# Editing a minibinder against 8-oxo-dGTP diphosphatase

The target is 8-oxo-dGTP diphosphatase from Actinomycetota.

Target sequence: MTGVVVGAAIIRAGRVLAQQRSFPSECAGRWEFPGGRVEPGESERAAVVRECHEELGVAVSPGRLIGGDLPLANGMVLRVYTASLDDPASEPAAVEHRAVRWVAASELDELPWLDADLALLPDLRALLS

Starting binder: QEDLEAYLDIRGMDSLIRRHLRKKGKSMSQFSPEELDRIWNALYAEVKAEIAAARKAAKKKAA

The two are predicted to dock like this:
Amino acid sequence: MTGVVVGAAIIRAGRVLAQQRSFPSECAGRWEFPGGRVEPGESERAAVVRECHEELGVAVSPGRLIGGDLPLANGMVLRVYTASLDDPASEPAAVEHRAVRWVAASELDELPWLDADLALLPDLRALLS
Amino acid sequence: QEDLEAYLDIRGMDSLIRRHLRKKGKSMSQFSPEELDRIWNALYAEVKAEIAAARKAAKKKAA
């Protein structure tokens, strides 16, 4: 079975939520979308919901897959789903990260993304336009 | 029989670290980034070794 990591592109008011890593040292300061591994017996959509709760403290509703299978090392893929906040007034918090930021389409290129997440930017730009 | 290769991704390793600390009654927020970096590297090395052993066993079976 090919390894799958899921991510969430949480959209609000024409912006996508990104989070800045604090560790490990090789990745500190780089930006990514929330996400993680799919656990045994868990669907990809359920993993998105769980990871957003764990990493940001918010409840989300996953939408559709964007960008297809994004390659990761060793034959693994990153699969990113759009998502919306269940409570639009909730504020994502940097629970495990250095920072969080709501990023407009025109701002996407300003951030030093992880390589895998960088590959999603064209699809995000199209979505946010 | 877990999907260990998903842990090799940076976000997959976050899940492993969280689970590792939870077994000890701890959370990631209790540690500095420098401490988490050390834990990350130690667990990453363990995962890499386990995957290498599994690949060696699989190659032997296919031969």
């Amino acid at each position: 079975m090919t390894g799958v990591v899921v991510g969430a592109a949480i959209i609000r008011a024409g912006r996508v939520l990104a989070q800045q890593r604090s560790f490990p040292s090789e990745c500190a300061g780089r930006w990514e979308f929330p996400g993680g591994r799919v656990e045994p017996g868990e669907s990809e959509r359920a993993a998105v919901v769980r990871e957003c709760h764990e990493e940001l403290g918010v409840a989300v509703s996953p939408g559709r897959l964007i960008g297809g299978d994004l390659p990761l090392a060793n034959g693994m893929v990153l699969r990113v789903y759009t998502a919306s906040l269940d409570d639009p007034a909730s504020e994502p918090a940097a629970v495990e990260h250095r920072a969080v930021r709501w990023v407009a389409a025109s701002e996407l290129d300003e951030l030093p993304w992880l390589d895998a997440d960088l590959a999603l930017l064209p699809d995000l730009r199209a979505l946010l336009s | 029989q877990e999907d260990l290769e998903a842990y090799l991704d940076i976000r997959g390793m976050d899940s492993l670290i969280r689970r590792h600390l939870r077994k000890k009654g701890k959370s990631m927020s209790q540690f500095s980034p420098e401490e988490l970096d050390r834990i990350w590297n130690a667990l990453y090395a363990e995962v890499k070794a386990e995957i290498a052993a599994a690949r060696k066993a699989a190659k032997k079976k296919a031969a």

All structures and outcomes here are computed rather than measured, with each effect judged at a predicted interface.

## Round 1: D9E/D37L

Where D9E/D37L is made, predicted affinity slips below that of the starting design. Originally, binder Asp9 rests on target Val5 and Leu72, while binder Asp37 hydrogen-bonds to target Ser25. Leucine's side chain cannot form such bonds, which may contribute, but the variant has no reliable pose to inspect.

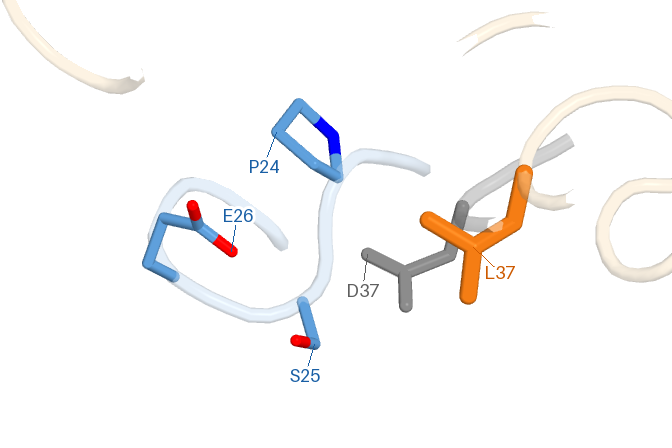
D37L beside target Pro24, Ser25 and Glu26, with the old side chain gray, the new one orange and target residues blue. Throughout, dashed lines are the polar contacts of just the one model drawn; some don't hold up in repeat predictions, and the text doesn't count them.

## Round 2: D9T/S15Q

The predicted outcome of D9T/S15Q is essentially no change in binding. Binder Thr9 keeps target Val5 and Leu72 and adds Met76. Binder position 15 trades a hydrogen bond to target Glu51 for bonds to Glu39 and the Arg37 backbone. Binder Arg11 loses its salt bridge to target Glu32, so gains and losses may cancel.

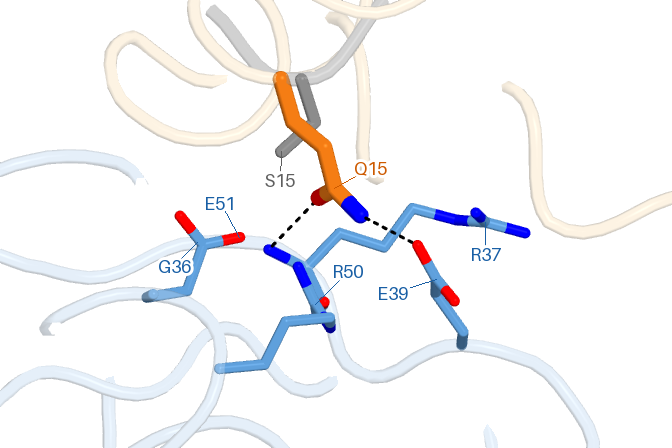
S15Q with target Gly36, Arg37, Glu39, Arg50 and Glu51.

## Round 3: D3S/L36G

Applied to the current lead, still the starting design, D3S/L36G is about neutral for modelled binding. Binder Asp3 only grazes the target, and serine makes no lasting contact. Binder Gly36 gives up most of leucine's packing on target Phe23. The pose shifts, and new contacts, including a salt bridge from binder Asp9 to target Arg37, may compensate.

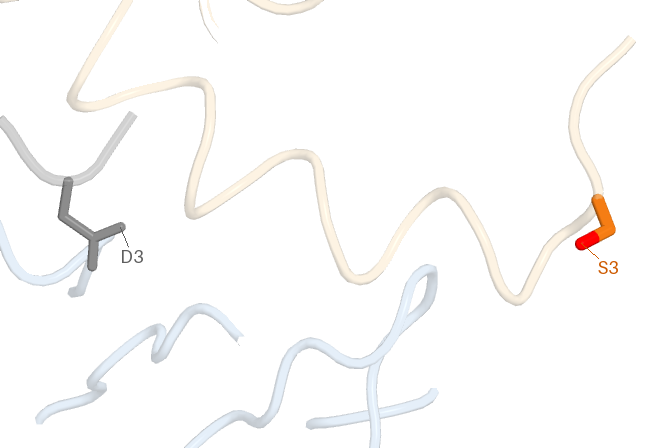
D3S with the old binder overlaid on the new pose and no target residue near enough to draw.

## Round 4: L8M/N41Q

With L8M/N41Q, predicted affinity is roughly preserved. Binder position 8 loses its faint contact with target Asn74 and Met76, while binder Gln41 gains a hydrogen bond to target Glu26. An added hydrogen bond need not pay off, perhaps because water serves both partners equally well.

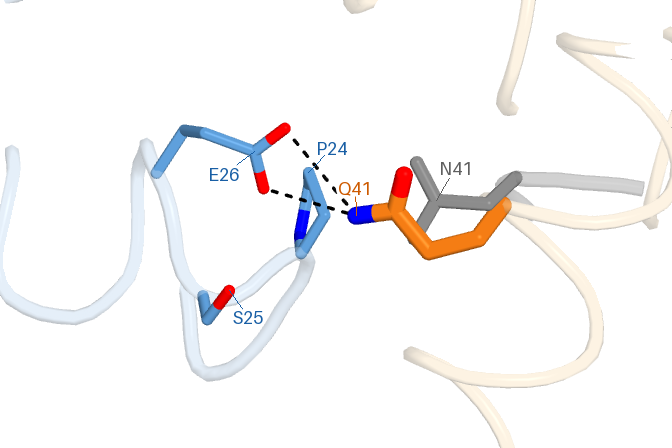
N41Q near target Pro24, Ser25 and Glu26.

## Round 5: A6V/M28I

A6V/M28I brings an improvement in computed binding and becomes the current lead. Both positions keep their partners: binder Val6 lies against target Arg37, and binder Ile28 against target Phe23 and Glu96. Elsewhere, binder Ser15 gains a hydrogen bond to the target's Arg37 backbone. The branched side chains may fit more snugly, though neither edit can be credited alone.

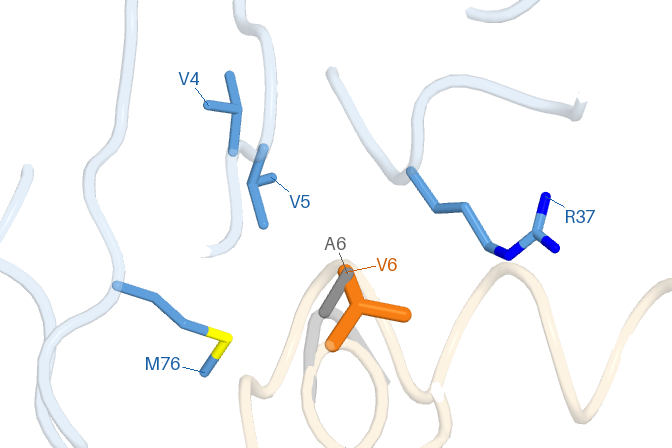
A6V among target Val4, Val5, Arg37 and Met76.

## Round 6: Y7E/R18L

Applied to the current lead, Y7E/R18L strongly disfavors predicted binding, leaving no dependable pose. In the lead, binder Tyr7 packs against and hydrogen-bonds to target Arg37, and binder Arg18 forms salt bridges with target Glu51, Glu54, Glu55 and Glu96. Leucine offers that acidic cluster no countercharge, a likely cost alongside the loss of the tyrosine ring.

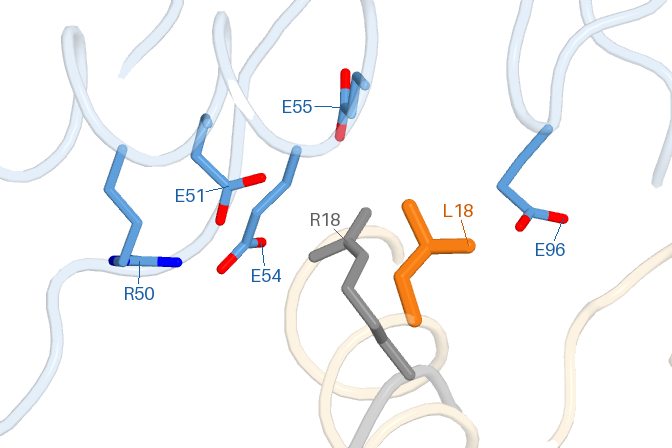
R18L with target Arg50, Glu51, Glu54, Glu55 and Glu96.

## Round 7: E2S/I28M

Where E2S/I28M is made, expected affinity falls. Serine removes the salt bridge between binder Glu2 and target Arg37. Binder Met28 still touches target Phe23 and Glu96, but binder Ser15 loses its bond to the target backbone. Either the missing charge or the more flexible methionine could be responsible.

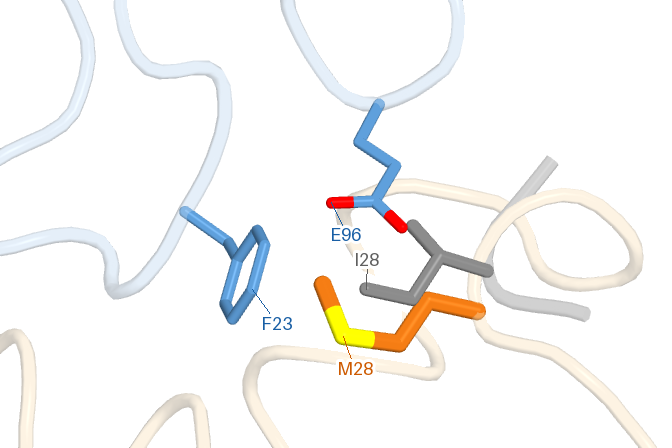
I28M beside target Phe23 and Glu96.

## Round 8: D9M/P33T

The outcome of D9M/P33T is a large loss in predicted binding. In the lead, binder Asp9 meets target Val5 and Leu72, and binder Pro33, in helix 3, meets target Ser22. Methionine may be too long, or proline's rigidity may matter, but the variant's placement is too uncertain to tell.

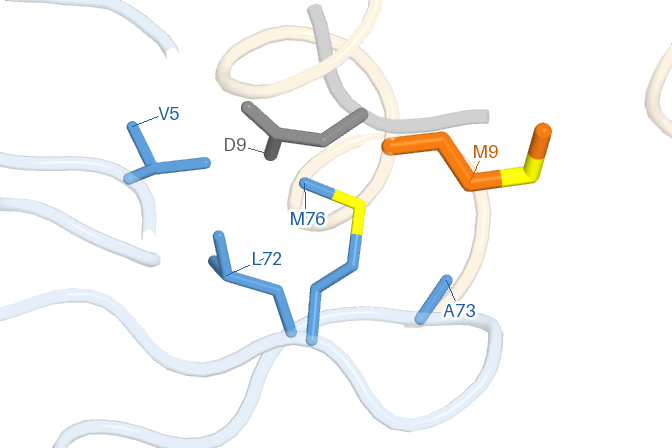
D9M near target Val5, Leu72, Ala73 and Met76.

## Round 9: Y7Q/I28F

Introduced into the current lead, Y7Q/I28F disfavors modelled binding. Binder Gln7 loses tyrosine's hydrogen bond and packing with target Arg37 and merely brushes target Asp115. Binder Phe28 keeps the same partners as isoleucine. The contacts therefore point toward the lost tyrosine, although the bulkier residue at 28 may also cost something.

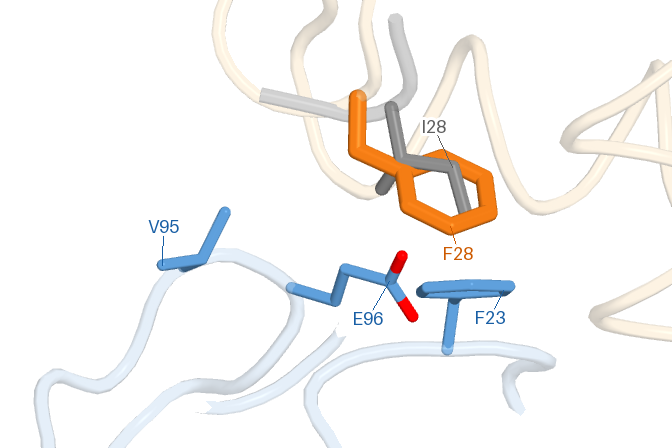
I28F with target Phe23, Val95 and Glu96.

## Round 10: I10E/R22V

With I10E/R22V, predicted affinity drops. Binder Ile10 nestles against target Arg21, Pro24 and Cys27. Glutamate instead touches target Arg21 and Leu114 and brings a negative charge near Glu32, where repulsion is plausible. Binder Val22 also gives up arginine's slight contact with target Glu54. Both edits make helix 2 less positive opposite an acidic surface.

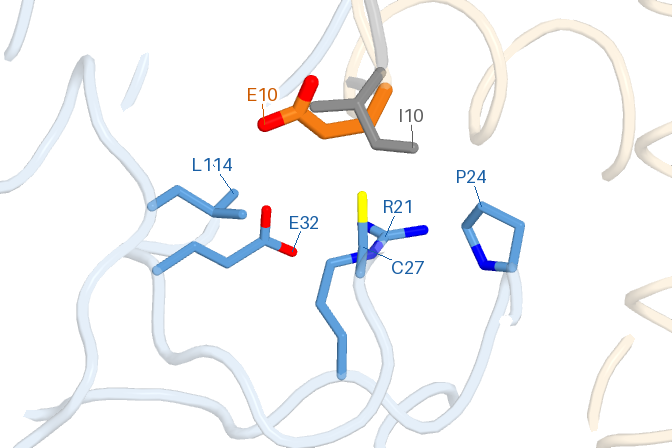
I10E among target Arg21, Pro24, Cys27, Glu32 and Leu114.

## Round 11: L8E/R11G

The computed result of L8E/R11G is weaker engagement of the target. Binder Arg11 forms salt bridges with target Glu32 and Asp117 and hydrogen-bonds to the Phe33 backbone, none of which glycine retains. Binder Glu8 settles against target Ala73 and Asn74, but the pose shifts and binder Val6 and Tyr7 lose their packing on target Arg37. This suggests that the binder's arginine acts as an anchor.

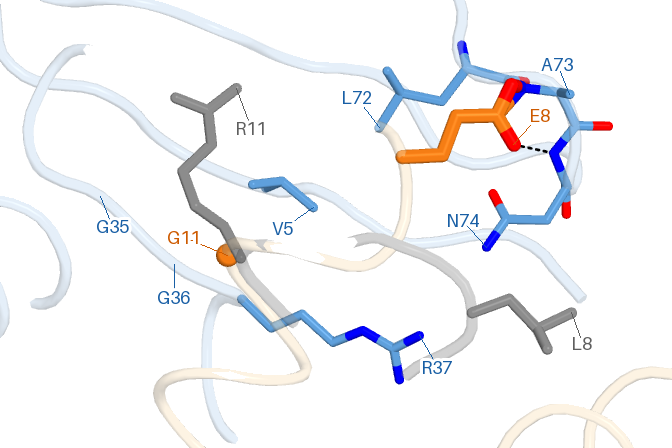
L8E/R11G with target Val5, Gly35, Gly36, Arg37, Leu72, Ala73 and Asn74.

## Round 12: E5W/D9Y

Applied to the current lead, E5W/D9Y sharply disfavors predicted binding. Beforehand, binder Glu5 only skims target Met76, and binder Asp9 sits against target Val5 and Leu72. Two large aromatic rings may overcrowd this patch despite its nonpolar character, but no trustworthy pose emerges to confirm that.

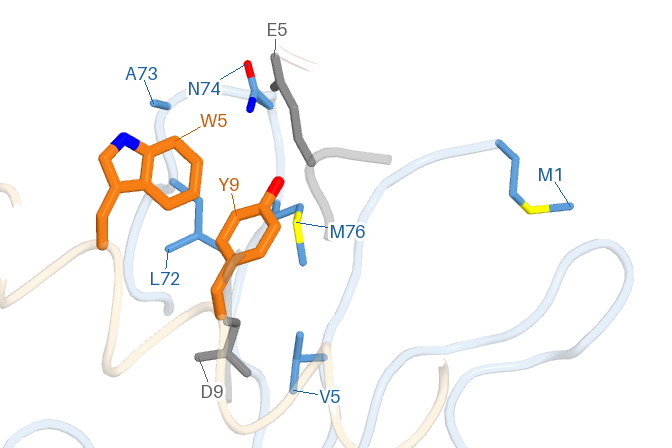
E5W/D9Y near target Met1, Val5, Leu72, Ala73, Asn74 and Met76.

## Round 13: D9I/D37E

Where D9I/D37E is made, modelled affinity falls steeply, and the binder cannot be placed with confidence. Glutamate keeps the charge of binder Asp37, but its extra length may spoil the hydrogen bonds to target Ser25. Isoleucine, replacing the aspartate beside target Val5 and Leu72, may instead be a poor fit for the binder's loop.

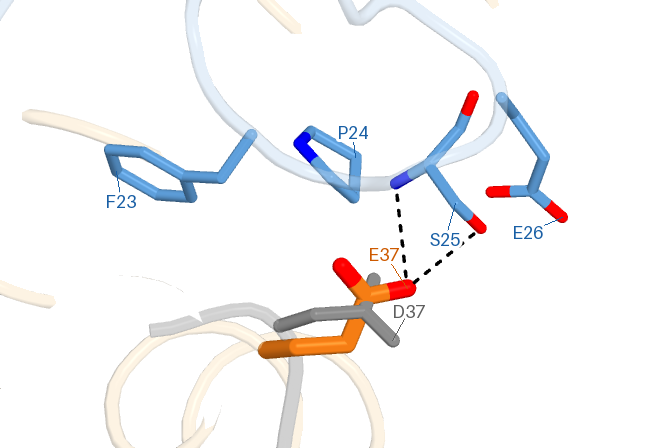
D37E beside target Phe23, Pro24, Ser25 and Glu26.

## Round 14: V6I/D14H

The outcome of V6I/D14H is a large improvement in predicted binding, and both edits enter the current lead. Binder Ile6, one carbon larger than valine, keeps target Arg37 and also reaches Gly3, Val5 and Met76.

Binder Asp14 has a salt bridge to target Arg21 but lies near the like-charged Glu32. Histidine instead hydrogen-bonds to target Arg21 and Glu96 and packs against Arg21 and Phe23. Fuller packing and relief of repulsion may both contribute.

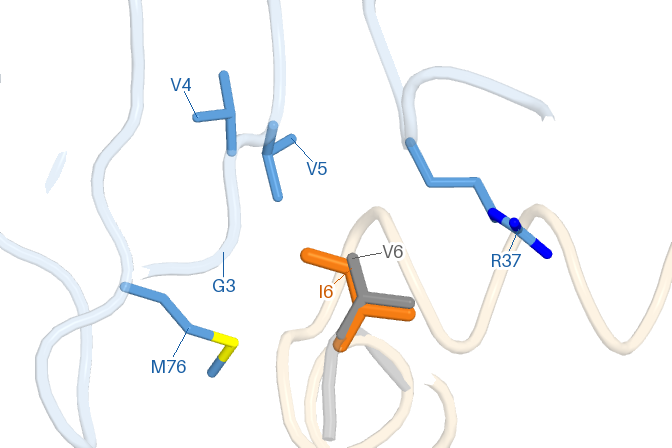
V6I among target Gly3, Val4, Val5, Arg37 and Met76.

## Round 15: R11T/W40H

Made in the new lead, R11T/W40H heavily disfavors computed binding. Binder Thr11 still touches target Val5 and Gly35 but loses arginine's salt bridges to Glu32 and Asp117 and its bond to the Phe33 backbone. Binder His40 keeps target Pro24 but, unlike tryptophan, misses Phe23. The pose shifts and binder Ile6 sheds much of its packing, so the damage appears to spread.

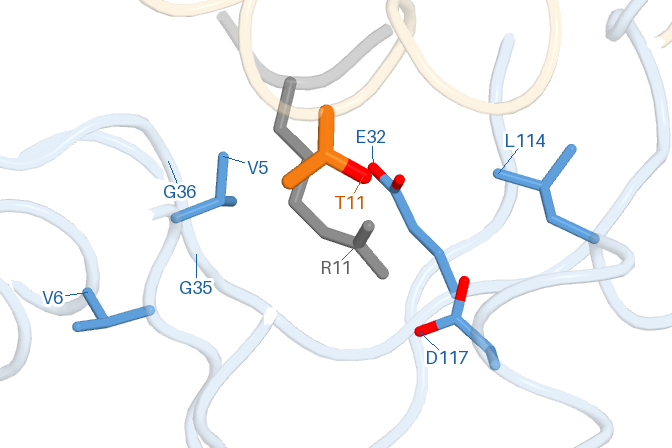
R11T with target Val5, Val6, Glu32, Gly35, Gly36, Leu114 and Asp117.

## Round 16: R18H/I28R

With R18H/I28R, predicted affinity plunges and no reliable pose remains. Histidine is shorter than binder Arg18 and mostly neutral, so it probably cannot sustain the salt bridges to the target's glutamate cluster. Arginine at binder position 28 might suit target Glu96, but it replaces a compact nonpolar partner for Phe23.

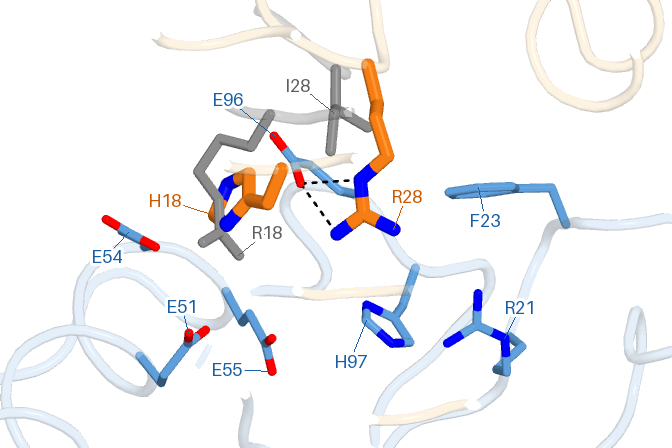
R18H/I28R near target Arg21, Phe23, Glu51, Glu54, Glu55, Glu96 and His97.

## Round 17: D3P/D9T

D3P/D9T yields a gain in modelled binding and is carried into the current lead. Binder Asp3 has no stable contact, whereas proline lies against target Met1, Gly3 and Met76. Binder position 9 moves from target Val5 to Leu72 and Met76, and binder Ile10 picks up target Leu114.

Uncharged side chains plausibly suit this nonpolar patch. D9T also belongs to the neutral pair in round 2, so the gain may depend on proline or on the changed surroundings.

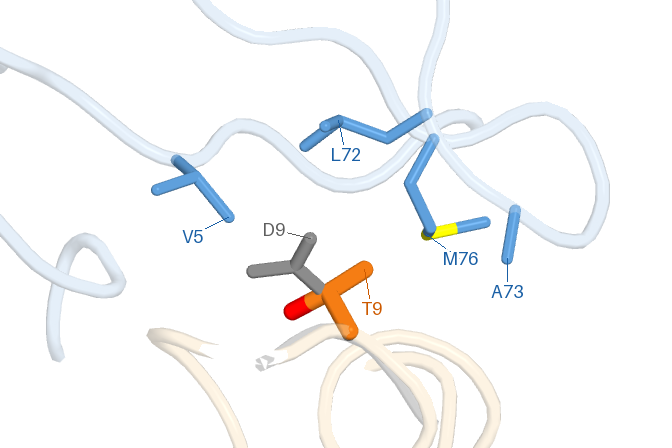
D9T beside target Val5, Leu72, Ala73 and Met76.

## Round 18: H14D/I28M

Applied to the current lead, H14D/I28M strongly disfavors predicted binding. Binder Asp14 regains its salt bridge to target Arg21, but again sits near Glu32 and lacks histidine's contacts with Phe23 and Glu96. Binder Met28 keeps isoleucine's partners, while binder Ile6 loses target Gly3, Val4 and Val5. Together with round 14, this supports a role for histidine without isolating it.

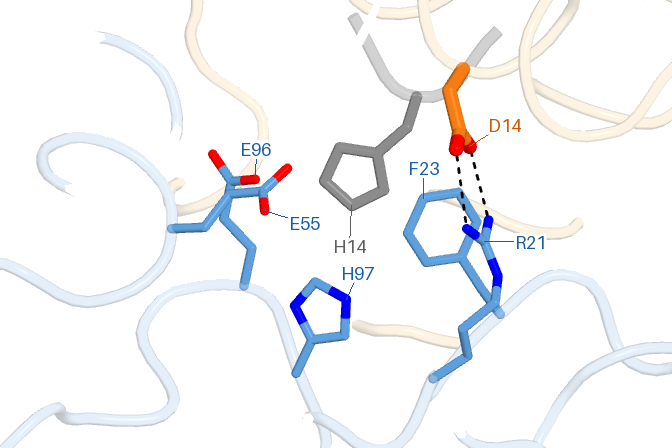
H14D with target Arg21, Phe23, Glu55, Glu96 and His97.

## The final design

The best design is the lead from round 17, carrying D3P/A6I/D9T/D14H/M28I relative to the start. It is predicted to bind far better than the starting binder, and its interface is modelled with confidence.

Final binder: QEPLEIYLTIRGMHSLIRRHLRKKGKSISQFSPEELDRIWNALYAEVKAEIAAARKAAKKKAA

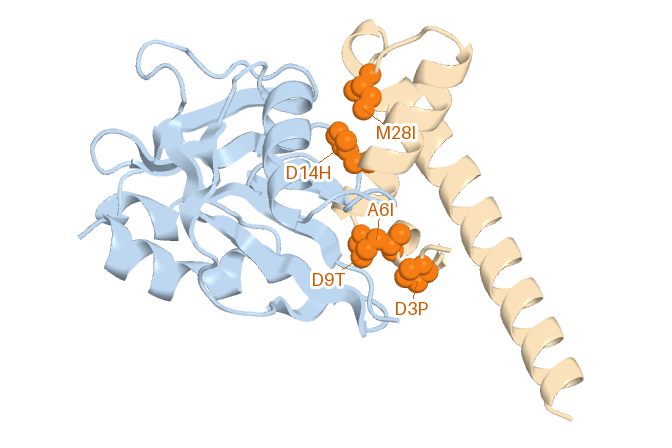
The whole final complex, with the target pale blue, the binder pale orange and side chains that differ from the start as orange spheres.

## What this target wants from a binder

Because the edits come in pairs, preferences at single positions are inferences. On binder helix 2, the predictions favor long, positive side chains: Arg11 for target Glu32 and Asp117, and Arg18 for target Glu51, Glu54, Glu55 and Glu96. Nearby, they favor binder Ile10 and His14 against target Arg21, where acidic alternatives come close to target Glu32.

At the binder's N-terminal end, they favor Pro3, Ile6 and Thr9, modestly sized, uncharged residues that cover the target patch around Val5, Leu72 and Met76. Binder Glu2 and Tyr7 offer target Arg37 a countercharge and a hydrogen-bonding ring. Along the target loop from Ser22 to Ser25, the favored design keeps binder Ile28, Pro33 and Trp40 for packing and Asp37 for hydrogen bonds.

The predictions argue against replacing binder Arg11, Arg18 or Tyr7, placing acids at binder positions 10 or 14, or putting anything larger than aspartate or threonine at position 9. They favor keeping the charged anchors intact and extending the packing around them in small steps.